# Fitting a helical minibinder to aromatic loops and charged side chains

This site asks a binder to handle two kinds of chemistry at once. Its loops display aromatic rings and prolines, which suit a greasy partner, while close by lie arginines and acidic residues that need water or polar company. It belongs to an immunoglobulin subtype domain-containing protein from the fish group Percomorphaceae.

Target sequence: MDVHHILICFFFLSLQDGNTGLTNAQITTRTGTEGGNITVKCSFYFSGSRKLFCKGDCTTGNILIETTSNRAQSGRYSIEYKEGFFPSTPTLMYVSITQLNKSDSGLYRCSLDRRLRPDSHDEFKITVTEALTNQ

The binder is a 90-residue, four-helix miniprotein.

Starting sequence: SLIAEFQANFMRLAKEVEKSGKQEQLSDIMMRLGKLMEEPEIEKVFKELEEILKIVEKQFNPQEQVLMREVMMDFMDIKEELEEKLRSNQ

Every structure and effect on binding here is computed by a model, and none is measured.

At the start, the binder's helices 3 and 4 cover the target's Y45, F46 and F86–P90 loop, and acidic residues on helix 4 pair with the target's R114 and R117. Each step makes a few swaps in the parent, the best design so far, and is compared with it. Swaps always name binder residues.

Step 1. With I42P, F46H and E83L, predicted affinity falls. The model cannot place this variant reliably, so only the old contacts offer clues. In helix 3, the binder's I42 covers target S43, F44, Y45 and P90, and its F46 spans target Y45 and the F86–P90 loop. Proline and histidine plausibly fill that surface less well, though leucine replacing E83 beside target T23 and A25 could also matter.

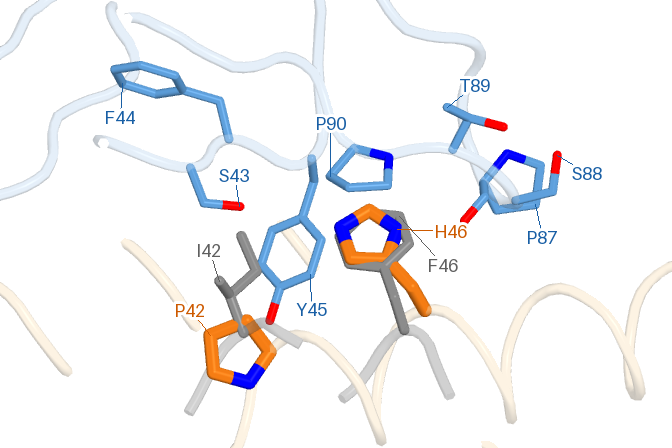
F46H and I42P beside target Y45 and P87–P90, with old side chains gray, new ones orange and target residues blue. Throughout, dashed lines are the polar contacts of just the one model drawn; the text follows the consensus of the predictions, so the two can differ.

Step 2. E38Q, E39R and L53F bring a large predicted loss, with no trustworthy pose. In the parent, E38 touches target G21, E39 grazes T23, and L53 rests on P87. A phenyl ring might crowd that proline, or losing two negative charges might be costly, but the effects cannot be separated.

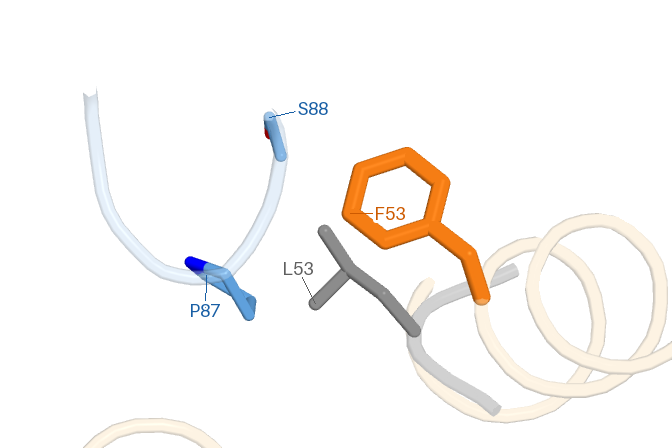
L53F near target P87 and S88, with the variant laid onto the parent's pose.

Step 3. A14N, E38S and P40N are expected to hurt badly. The binding geometry becomes uncertain, and the old contacts explain little: A14 has no steady partner, E38 touches target G21, and P40 only brushes T23 and N24. Asparagine at 14 and serine at 38 favor helices less than the residues they replace, so the binder's own fold may suffer.

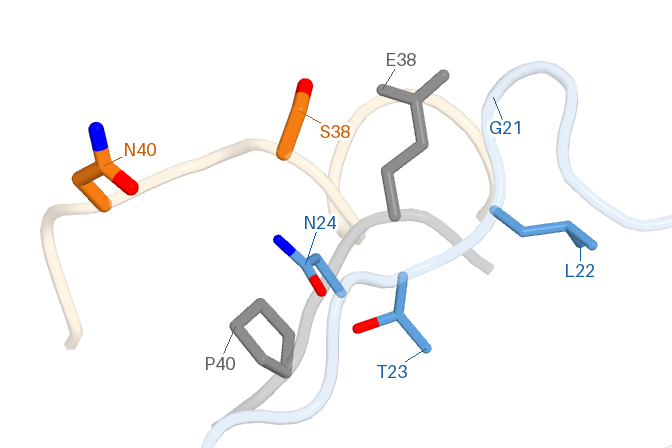
E38S and P40N near target G21–N24, with the variant overlaid on the parent's pose.

Step 4. Q23E and L53G leave predicted affinity about level. The binder's E23 picks up a contact with target M1, while glycine gives up the leucine's contact with P87. Unless these cancel, position 53 appears to contribute little. The starting design remains the parent.

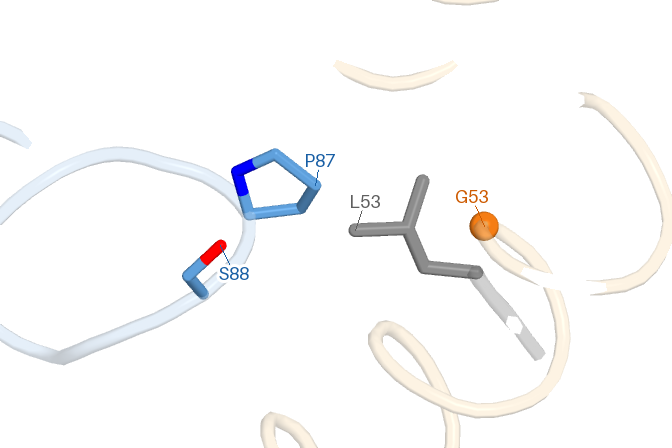
L53G beside target P87 and S88.

Step 5. After E5D and E84Q, the modelled interaction gets stronger. D5 keeps the salt bridge that E5 makes with target R117. Position 84 changes partners, leaving a salt bridge with target R109 to lie against S120 and H121 and hydrogen-bond to the H121 backbone. An amide can donate a hydrogen bond where a carboxylate cannot, which may explain the gain, although neither swap is tested alone. Both carry forward.

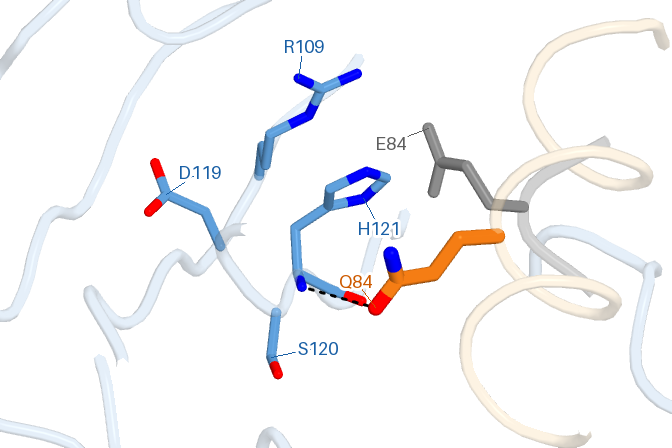
E84Q with target R109, D119, S120 and H121.

Step 6. Q23E with F46H is predicted to diminish binding. E23 has no steady target contact. The binder's H46 keeps most of the phenylalanine's neighbors and hydrogen-bonds to the backbone of target P87, but loses F86. Elsewhere, binder E50 loses its hydrogen bond to target S88, and K79 its packing on Y45. Since Q23E also appears in the neutral step 4, histidine is the likelier cause: a smaller, polar ring seems a poor match for this greasy loop.

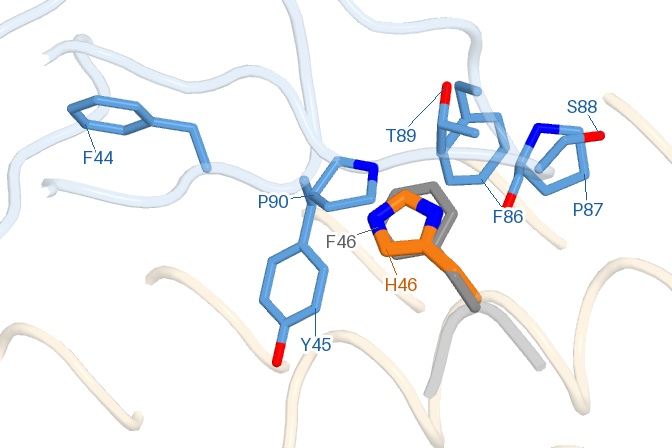
F46H against target Y45 and the F86–P90 loop.

Step 7. Predicted affinity falls steeply with F46V, I78R and K79F, and no dependable pose emerges. Valine probably cannot span the loop as the binder's F46 does. Meanwhile, K79F removes the group that hydrogen-bonds to target Y45, and I78R adds charge at a position with no steady target contact. Any of them could contribute.

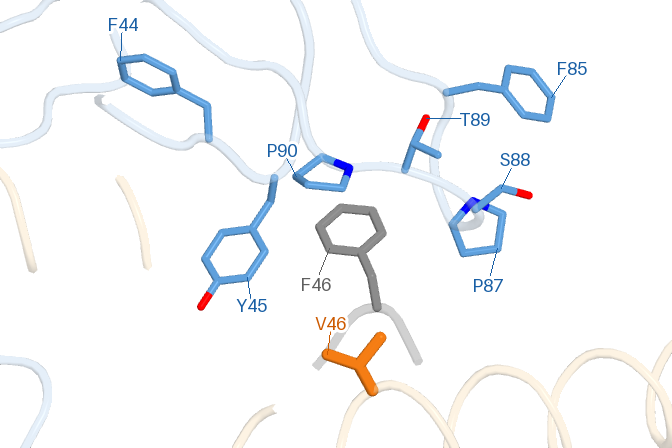
F46V near target Y45 and P87–P90, with the variant placed on the parent's pose.

Step 8. P40G, M76Q and R87K make the modelled interaction much weaker, leaving the binder's placement unresolved. In the parent, P40 meets target T23 and N24, while R87 touches A25 and I27 and hydrogen-bonds to the N24 backbone. M76 nestles among target Y45, F46 and F86. Putting a polar amide among those three rings is a plausible cause, though it is not isolated.

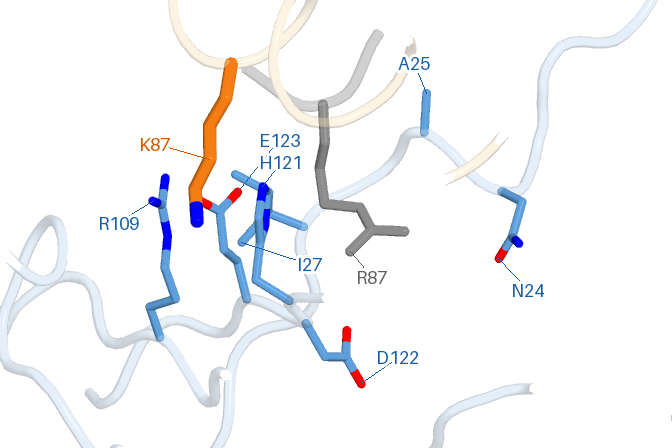
R87K near target N24, A25 and I27, with the variant superimposed on the parent's pose.

Step 9. E43R, D77Y and E81R produce no clear predicted change. Position 43 loses its salt bridge with target K41, and position 81 still has no steady partner. Tyrosine at 77 gives up salt bridges to target R114 and R117 but lies against F46 and R117. Ring packing may compensate, or these exposed ion pairs may be worth little. The parent stays.

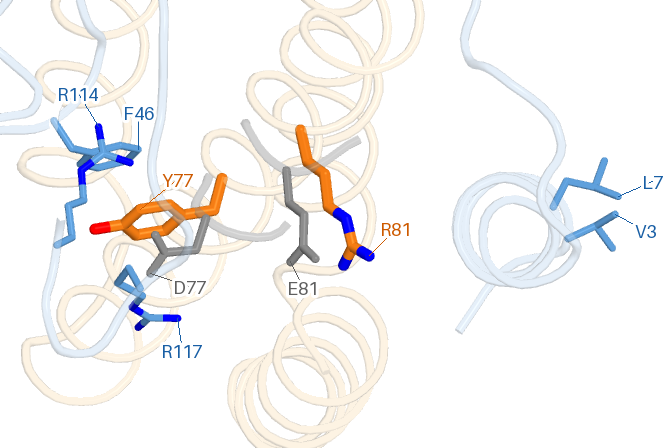
D77Y and E81R, with target F46, R114 and R117.

Step 10. E38Q and R87K are expected to hurt. Position 38 barely reaches the target before or after. Lysine at 87 loses the arginine's hydrogen bond to the target N24 backbone, but keeps A25 and I27 and adds Q26 and a salt bridge with D122. Binder E80 also loses its bridge to target R114, and E50 its bond to S88. These mixed changes do not identify a cause.

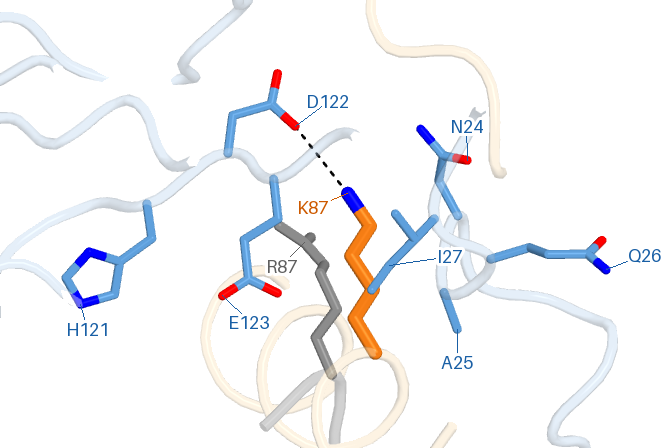
R87K among target N24–I27 and D122.

Step 11. P40A, L82R and L86A give a predicted gain. Both alanines shed contacts: position 40 now only grazes target N24, and position 86 leaves L22 and A25. Arginine at 82, where the parent's leucine has no steady partner, reaches target L15 and hydrogen-bonds to its backbone. Binder E83 also settles against target Y45. These new contacts may outweigh the lost ones, and all three swaps join the parent.

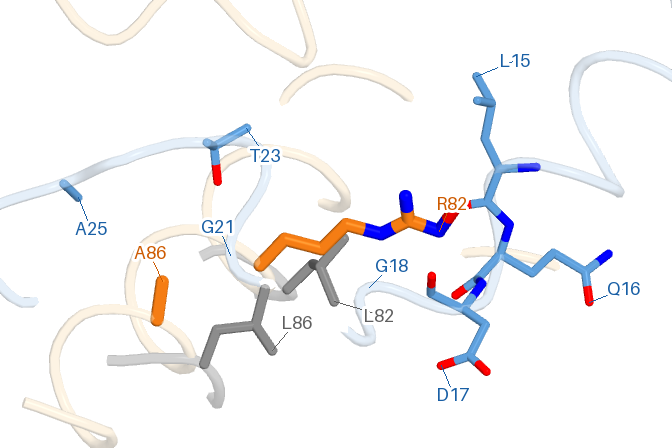
L82R and L86A, with target L15, Q16 and A25.

Step 12. E18G, K79R and E80K are predicted to diminish binding sharply. The model finds no convincing arrangement. In the parent, E18 has no steady partner, K79 leans on target Y45, and E80 touches Y45, hydrogen-bonds to S120 and pairs with R114. Lysine at 80 would face that arginine with a like charge, a reasonable suspect, while glycine could loosen helix 1.

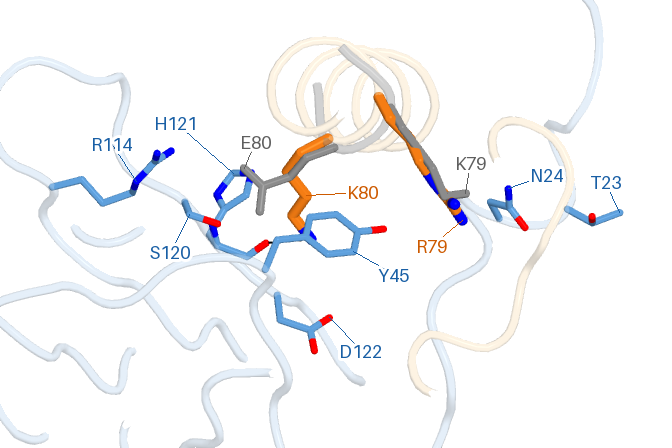
E80K and K79R near target Y45, R114 and S120.

Step 13. Predicted affinity rises with F10Y, L26Y and E80Q. The binder's ring at 10 moves from target I8 to H5, I6 and C9, while position 26 stays clear of the target. Q80 keeps the Y45 contact and S120 hydrogen bond without the R114 salt bridge, suggesting that this position does not need a negative charge. Binder R82 loses target L15. No single swap can claim the gain, and all three are kept.

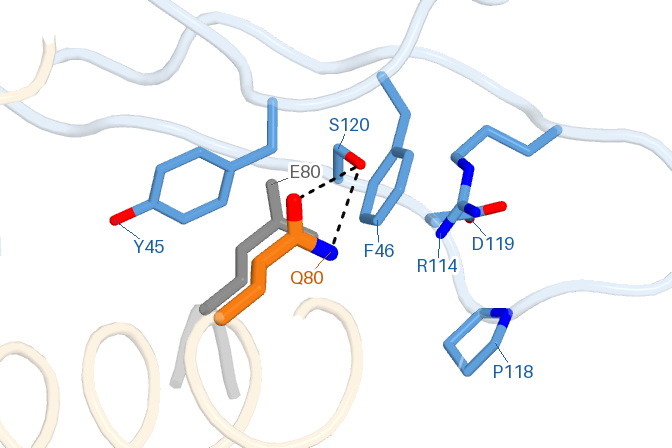
E80Q with target Y45, R114 and S120.

Step 14. Y10M, I42P and Q84E come with a large predicted loss and no reliable pose. They alter three of the parent's contact points: Y10 on the target's N-terminal helix, I42 on S43–Y45 and P90, and Q84 on the H121 backbone. This fits the earlier results for proline at 42 and glutamate at 84, without showing which matters more.

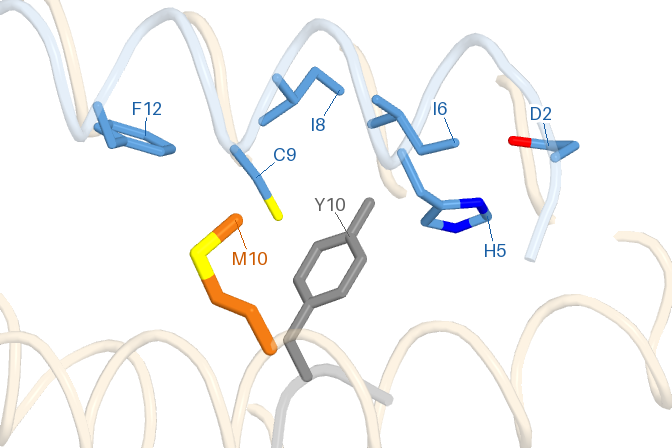
Y10M beside target H5, I6 and C9.

Step 15. With M11F, E38D and D77E, the modelled interaction holds roughly steady. Position 11 loses target I6, and D38 only skims N19, G21 and N24. E77 retains the aspartate's contact with target F46 and both arginine salt bridges, so the longer acid seems to fit, although binder D74 loses its bridge to R117. The swaps are not kept.

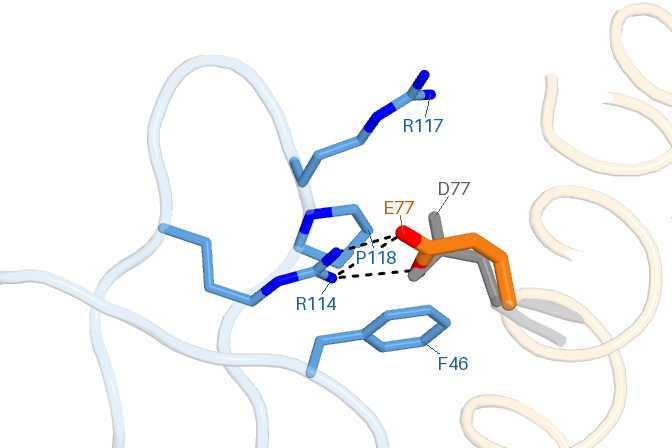
D77E with target F46, R114 and R117.

Step 16. A40E and R87K make little difference to predicted affinity. Position 40 trades target T23 for backbone hydrogen bonds to N24 and A25. K87 stays on A25 and I27, adds Q26, loses the H121 backbone bond and switches its salt bridge from E123 to D122. Lysine therefore looks tolerable here, unless E40 masks a cost, and the losses in steps 8 and 10 cannot be pinned on it.

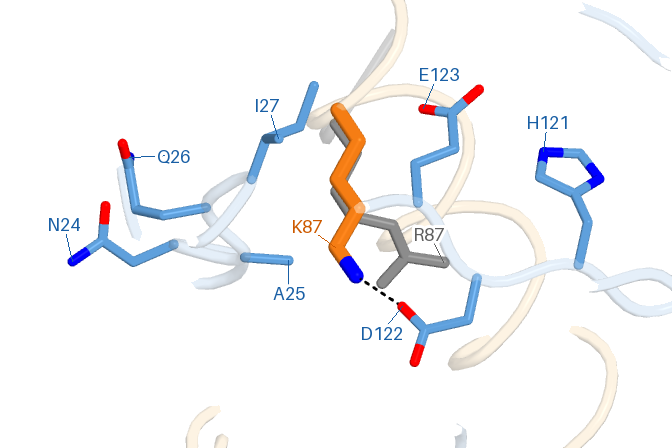
R87K near target A25, I27, D122 and E123.

The best design comes from step 13 and carries E5D, F10Y, L26Y, P40A, E80Q, L82R, E84Q and L86A. Its predicted binding is far stronger than the starting design's, and the model is confident in its interface.

Final sequence: SLIADFQANYMRLAKEVEKSGKQEQYSDIMMRLGKLMEEAEIEKVFKELEEILKIVEKQFNPQEQVLMREVMMDFMDIKQEREQKARSNQ

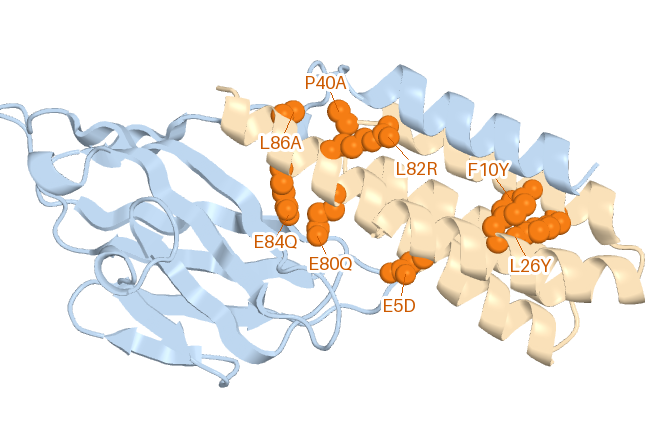
The final complex, with the target pale blue, the binder pale orange and side chains changed from the start as orange spheres.

The predictions favor a hydrophobic center, with binder I42, F46, L49, M73 and M76 covering the target's Y45, F46 and F86–P90 loop. Phenylalanine at 46 has the best support. In the final model, binder Y10, M30, F75 and I78 also cover the target's N-terminal helix, and R82 hydrogen-bonds to its L13 backbone.

Around that center, the favored design places neutral amides at binder positions 80 and 84, toward target S120 and H121, and a positive side chain at 87 near D122 and E123. Positions 53 and 77 appear more forgiving. The predictions argue against histidine or valine at 46, proline at 42, glutamine at 76 and lysine at 80, though each is seen only alongside other swaps.